Q: The target is an iron-containing alcohol dehydrogenase: MPHKFIASGFGDVVAKYTAVRDWRLAHLLSGEYYGEYTANQSKTCVEMVMRKSEEIGQGTKEGVRTLTEALVNCGLLIGIAGTSRPCSGSEHLFSHALDLVANFPALHGAEVGVGTIMMAYLHDGDWQRIRECLINAGAPVTAKQLGVSEQNLLKSLTMTASIRQERYTILGERGLTEKAAYNLAKNTGVI

The starting design is a 93-residue minibinder: NDPDAFDKGRSAFEALYELYQTHESAKKDKELRKFLKQLLGILTGEGFDFDYDIDADGFDKVMEKLGKFTNEEWEEYKKNPKALKKLVEEILN

Here is the predicted structure of the unmutated complex.
């Protein structure tokens, strides 16, 4: 009944909001290559799909076309940039940690959508708008909706920084303590 | 041929497949057929060199075959895009 793959694809596109911010942070702190053109194209993809979140959630032809164009363009941007940075940041590392902790509990885009809410909060970004758009698209925005226990959600958050240590993000080298993970998940309504 | 690009292509394909299942006219939409061609370029590793035009019948054939892939099949083709290229060419020929 829900359009689970459409909703998952939506989550995967909005993940670029935090991916680009993580990429820029790595650039500022270590001089890592940061492709301004590819970063701006990723930001454009995010904005376009968020504006159409209701149409995408309804599974209309125009909504799905916008979503699938954004996904393809992001795939092409990885090729142009020579790195997955424009499309994959701390929100994806969270999804990888969650898969390890809870044995692949949901579609990847659903997991990264929830991750994006929390990582956007850390980036002082528009996490509330992201959450609203995910809801409109029919994507999960809580641990319960992902089918993940609070304990496993929090454990995944504390593991996130260790998933790909060479990739610097808002989580830094040491990541989140248990208390910080709890506060983050609680403050964003994920738990 | 980039695993991350393949994953984005898979996500786009899965969304398009859900549209296909719910909108009988999707295969008749010239822009969606052009988009499927671009998507197959990503998935097969051919990029812009993928030059098979997709008509409504080709759209159906691709959706009916790839839309039913298991996660295991997707992961195997991710490791071997040439095999996916061969399958798609057989479908479209």
């Amino acid at each position: 009944m829900p359009h689970k793959f459409i909703a998952s694809g939506f989550g995967d596109v909005v993940a670029k909001y935090t991916a680009v911010r993580d990429w820029r942070l790595a650039h500022l702190l270590s001089g890592e290559y940061y492709g301004e053109y590819t970063a701006n194209q990723s930001k454009t993809c995010v904005e376009m799909v968020m504006r159409k979140s209701e149409e995408i959630g309804q599974g209309t032809k125009e909504g799905v076309r916008t979503l699938t164009e954004a996904l393809v363009n992001c795939g092409l941007l990885i090729g142009i940039a020579g790195t997955s940075r424009p499309c994959s940041g701390s929100e994806h590392l969270f999804s990888h940690a969650l898969d390890l902790v809870a044995n692949f509990p949901a579609l990847h885009g659903a997991e990264v959508g929830v991750g994006t809410i929390m990582m956007a909060y850390l980036h002082d970004g528009d996490w509330q708008r992201i959450r609203e758009c995910l809801i409109n698209a029919g994507a999960p925005v809580t641990a319960k909706q992902l089918g993940v226990s609070e304990q496993n959600l929090l454990k995944s958050l504390t593991m996130t920084a260790s998933i790909r240590q060479e990739r610097y993000t808002i989580l830094g080298e040491r990541g989140l303590t248990e208390k910080a993970a709890y506060n983050l998940a609680k403050n964003t309504g994920v738990i | 041929n980039d695993p991350d690009a393949f994953d984005k292509g898979r996500s786009a394909f899965e969304a398009l497949y859900e549209l296909y299942q719910t909108h009988e006219s999707a295969k008749k939409d010239k822009e969606l057929r052009k988009f499927l061609k671009q998507l197959l370029g990503i998935l097969t590793g051919e990029g812009f060199d993928f030059d098979y035009d997709i008509d409504a019948d080709g759209f159906d054939k691709v959706m009916e075959k790839l839309g039913k892939f298991t996660n295991e099949e997707w992961e195997e083709y991710k490791k071997n895009p040439k095999a996916l290229k061969k399958l798609v060419e057989e479908i479209l020929n």

Where do they meet?

A: The binder's first helix lies against target residues including Phe5, Ile6, Asp12 and Leu71. Its second helix covers the target's Arg65, Thr68, Glu69 and Val72. All structures and changes in binding discussed here are computed, not measured.

Q: Is valine in place of the binder's Ile42 beneficial, detrimental or neutral?

A: Neutral, by prediction, so the starting design remains the running best. Ile42, on the second helix, rests against target Val72. The shorter valine makes no steady contact, at no apparent cost.

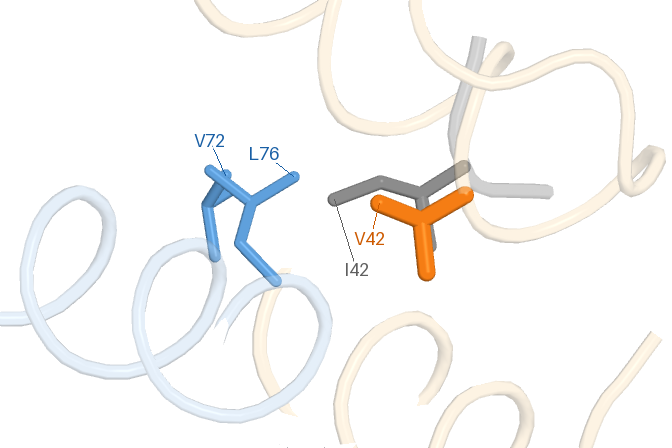
Valine in place of Ile42 near target Val72 and Leu76, with the old side chain gray, the new one orange and target residues blue. The close-ups each come from a single predicted structure, whose polar contacts are dashed; the description keeps to bonds found in a majority of the models.

Q: What's the likely effect of glutamate in place of Asp29?

A: Likely no real change in predicted binding, so aspartate stays. This loop residue already forms a salt bridge with target Lys61. The longer glutamate also reaches target Arg65, but binder Phe35 loses contact with target Val72.

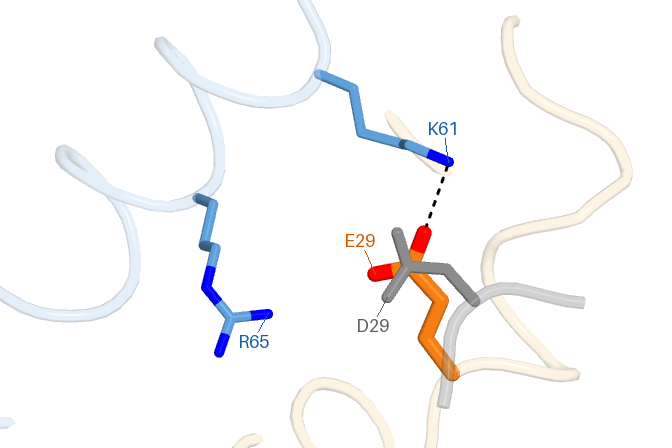
Glutamate in place of Asp29, with target Lys61 and Arg65.

Q: Does glutamate in place of Lys8 improve, impair or maintain binding?

A: It is predicted to improve binding greatly, and this variant becomes the running best. Lys8, on the first helix, pairs with target Asp12 and hydrogen-bonds to target His92. Glutamate instead forms a salt bridge with the target's Lys16 and lies against its Cys74 and Gly75. Binder His23 and Leu39 gain contacts too. Together these seem to outweigh the like charge of nearby Asp12.

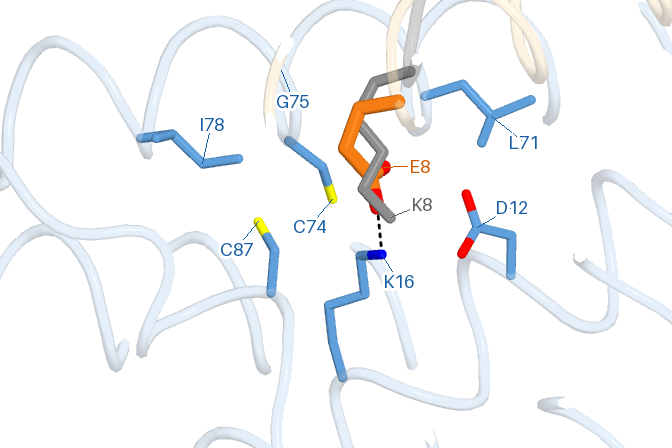
Glutamate in place of Lys8, with target Asp12, Lys16, Cys74 and Gly75.

Q: True or false: the variant with alanine in place of Glu8 would outperform the running best.

A: False, it is expected to underperform, so Glu8 stays. Alanine avoids repelling target Asp12 and still touches Cys74, but gives up the Lys16 salt bridge and the Gly75 contact. That suggests glutamate contributes something beyond the removal of lysine.

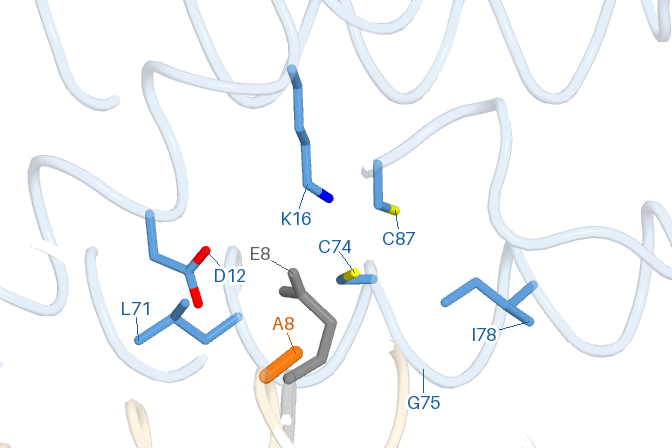
Alanine in place of Glu8, with target Asp12, Lys16, Cys74 and Gly75.

Q: Which label fits isoleucine in place of Leu39: beneficial, detrimental or neutral?

A: Beneficial in the predictions, and it is carried forward. Both side chains meet target Val72 from the second helix, so the local contact doesn't explain the gain. New contacts appear elsewhere, including a salt bridge from binder Asp4 to target Arg167, perhaps because the binder settles differently.

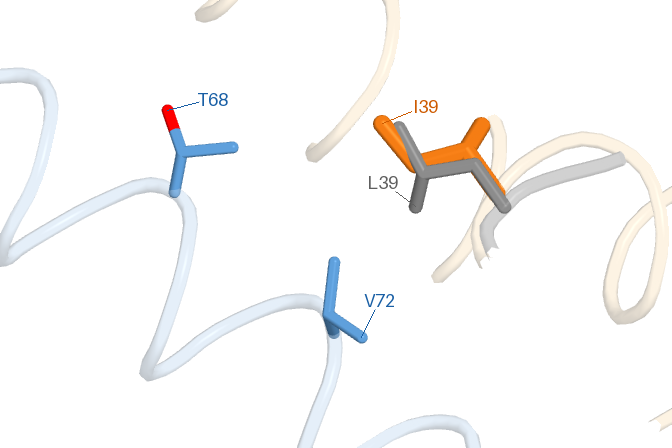
Isoleucine in place of Leu39, with target Thr68 and Val72.

Q: What would isoleucine in place of Phe48 likely do?

A: No real change is predicted, and phenylalanine stays. Its ring reaches from a binder loop to target Leu76, whereas isoleucine finds no lasting partner. That contact appears dispensable.

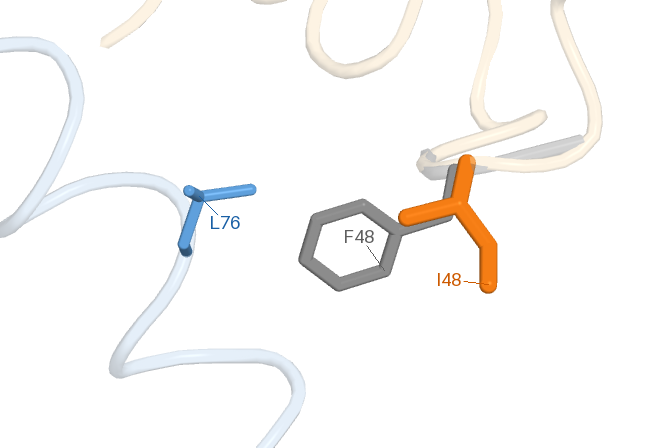
Isoleucine in place of Phe48, with target Leu76.

Q: Estimate whether glycine in place of Ala15 improves, impairs or maintains binding.

A: It likely impairs modelled binding, so alanine is kept. Ala15, on the first helix, grazes the target's Phe5, Ile6, Val64, Leu67, Thr68 and Leu71. Glycine no longer reaches Leu67, Thr68 or Leu71. Removing the methyl group may leave a gap, and glycine's flexibility may weaken the helix.

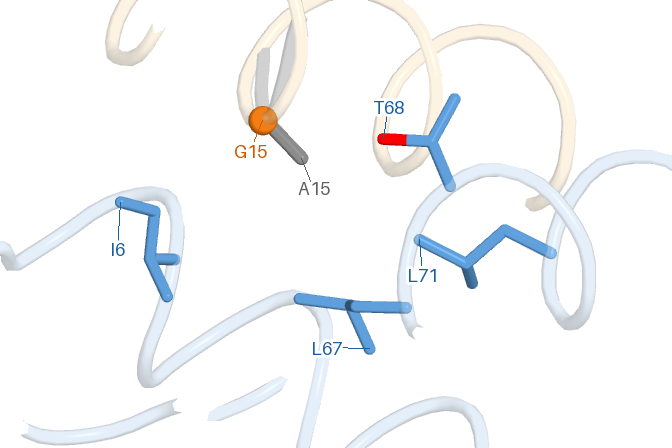
Glycine in place of Ala15, with target Ile6, Leu67, Thr68 and Leu71.

Q: True or false: threonine in place of Ile42 would beat the running best.

A: False, it is predicted to do worse and is dropped. In the running best, Ile42 sits against the target's Val72, Gly75 and Leu76, while threonine only brushes Val72 and Gly75. Its polar hydroxyl probably suits this nonpolar patch poorly.

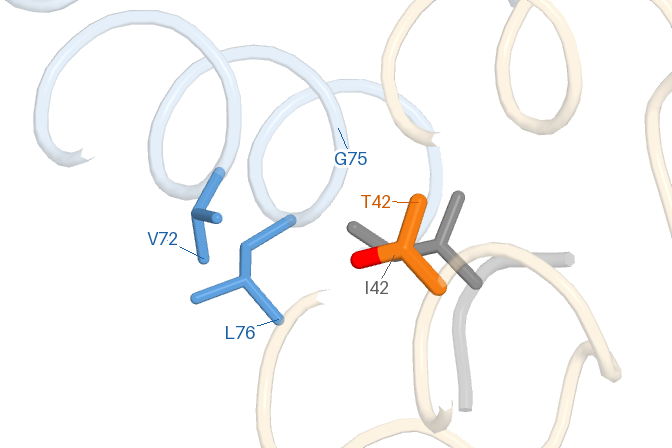
Threonine in place of Ile42, with target Val72, Gly75 and Leu76.

Q: Choose a label for phenylalanine in place of Ala15: beneficial, detrimental or neutral.

A: Strongly detrimental, as computed, so Ala15 remains. The ring presses on the target's Ile6, Leu67, Thr68 and Leu71, which alanine only skims. Contacts near the binder's N-terminus also rearrange, with Asp4 losing its hydrogen bond to target Ser84. The ring may be too bulky for the helix to seat well.

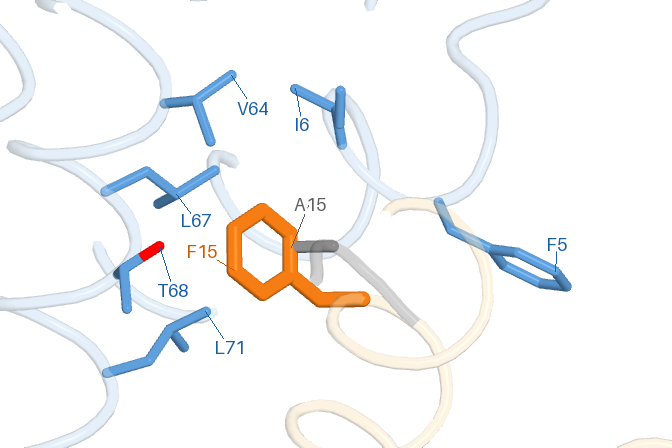
Phenylalanine in place of Ala15, with target Ile6, Leu67, Thr68 and Leu71.

Q: What's the likely effect of leucine in place of Phe35?

A: A predicted gain in binding, making this the running best. From the second helix, both residues contact the target's Arg65, Thr68 and Glu69. With leucine, binder Leu32 gains packing against target Lys61 and Arg65, and binder Ala15 against target Ile6, although some contacts go, including the salt bridge to target Arg167. The smaller side chain may let its neighbors approach more closely.

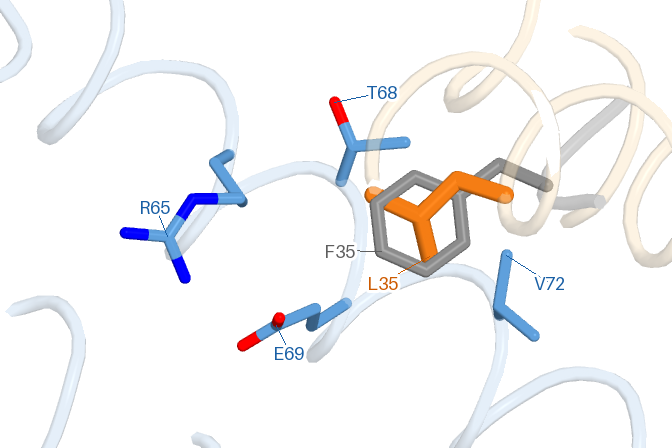
Leucine in place of Phe35, with target Arg65, Thr68, Glu69 and Val72.

Q: Would isoleucine in place of Leu32 improve, impair or maintain binding?

A: It is expected to maintain binding, so leucine stays. This second-helix position keeps its contact with target Arg65 and loses the one with Lys61, apparently a tolerable loss.

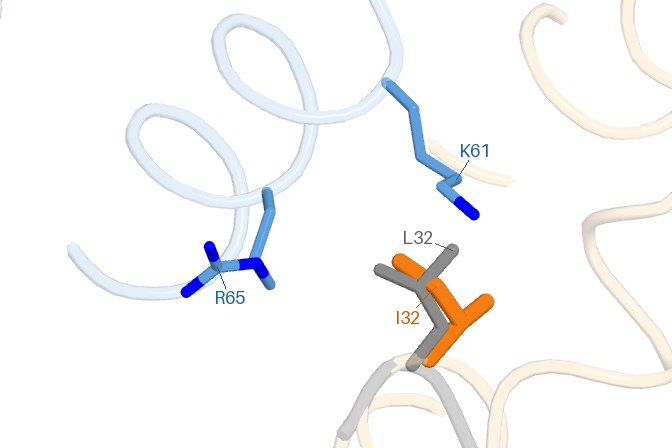
Isoleucine in place of Leu32, with target Lys61 and Arg65.

Q: True or false: tyrosine in place of Ile42 would outperform the running best.

A: False, the prediction has it underperforming, and isoleucine is retained. Ile42 touches the target's Val72 and Leu76. Tyrosine covers these and Gly75, hydrogen-bonding to their backbone, but binder Ile39 loses target Val72. The large ring may disturb the surrounding fit more than its new bonds repay.

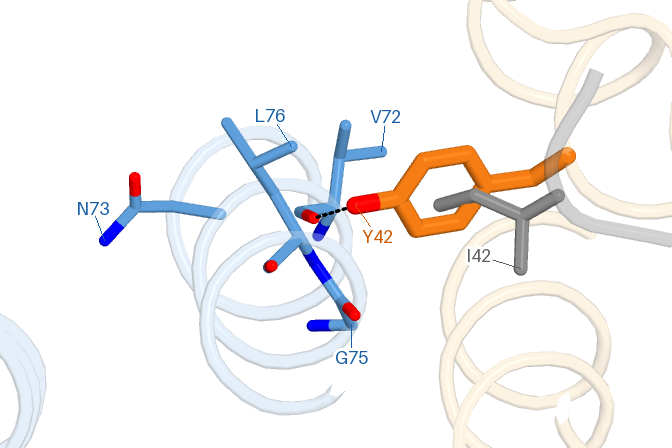
Tyrosine in place of Ile42, with target Val72, Gly75 and Leu76.

Q: On the present running best, is valine in place of Ile42 beneficial, detrimental or neutral?

A: Predicted to be neutral again, so Ile42 stays. Valine now keeps the contacts with target Val72 and Leu76 and adds Gly75, while binder Ile39 shifts from target Val72 to Thr68. Since valine and threonine are similar in size, threonine's poorer showing probably reflects its polarity.

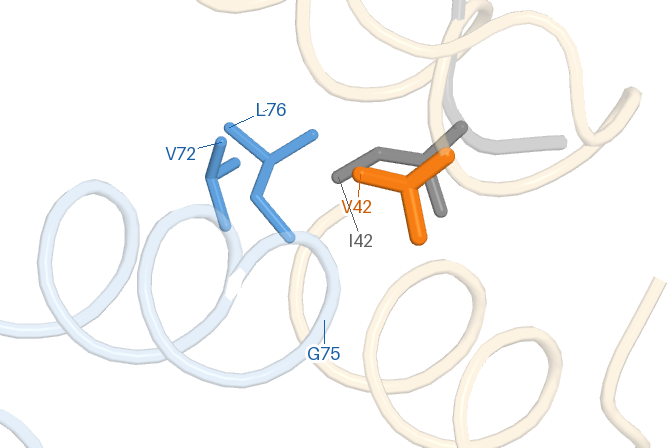
Valine in place of Ile42, with target Val72, Gly75 and Leu76.

Q: What effect is likely from lysine in place of Ala15?

A: A large loss in predicted binding, so alanine is kept. Alanine rests on target Ile6, whereas lysine stretches to the target's Phe5, Gly9 and Leu71. Binder Glu14 loses target Phe5, and binder Glu18 loses its hydrogen bond to the backbone of target Lys4. A long, charged side chain seems ill suited to this tight, largely nonpolar space.

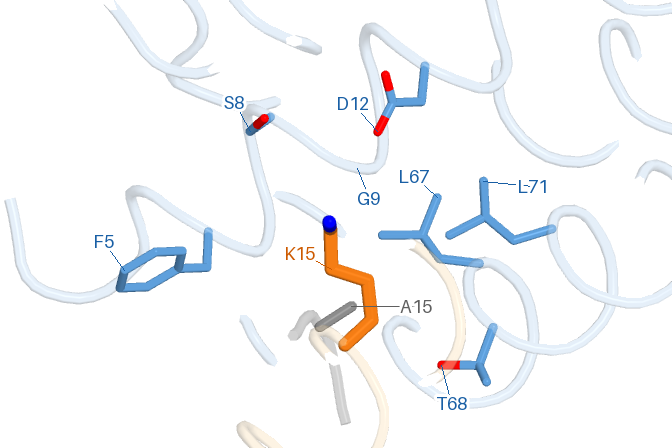
Lysine in place of Ala15, with target Phe5, Gly9 and Leu71.

Q: Estimate whether methionine in place of Glu14 improves, impairs or maintains binding.

A: It likely maintains computed binding, leaving the running best unchanged. Either side chain leans from the first helix onto target Phe5, which suggests the charge matters little here.

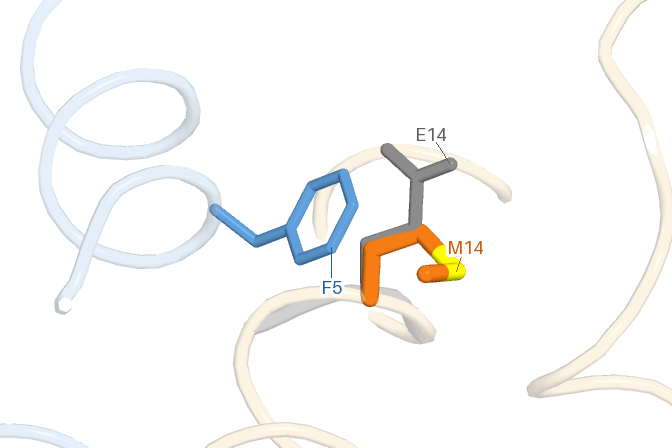
Methionine in place of Glu14, with target Phe5.

Q: Which design is best overall?

A: The one with glutamate in place of Lys8, leucine in place of Phe35 and isoleucine in place of Leu39. It is predicted to bind far better than the start, with a confidently modelled interface.

Its sequence is: NDPDAFDEGRSAFEALYELYQTHESAKKDKELRKLLKQILGILTGEGFDFDYDIDADGFDKVMEKLGKFTNEEWEEYKKNPKALKKLVEEILN

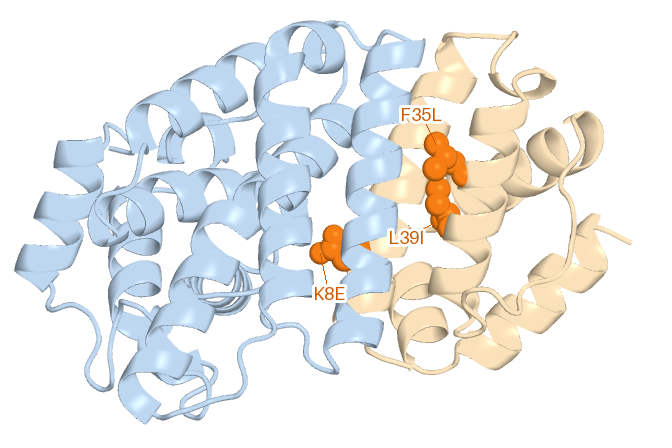
The final complex, with the target pale blue, the binder pale orange and side chains that differ from the start as orange spheres.

Q: What does this target want from a binder?

A: On the first helix, the predictions favor glutamate at position 8, paired with target Lys16, and alanine at 15, beside target Ile6. Binder Glu18 hydrogen-bonds to the backbone of target residues 4 to 6, and binder Asp4 engages target Ser84 and Arg164, though no variant tests either.

On the second helix, they favor medium-sized aliphatic side chains along the target's Arg65 to Leu76 stretch: leucine at 35, isoleucine at 39, and isoleucine or valine at 42. Binder positions 14, 29, 32 and 48 each tolerate the one alternative tried.

The predictions argue against lysine or alanine at 8; glycine and especially phenylalanine or lysine at 15; phenylalanine at 35; and polar or bulky residues at 42, even when they add contacts.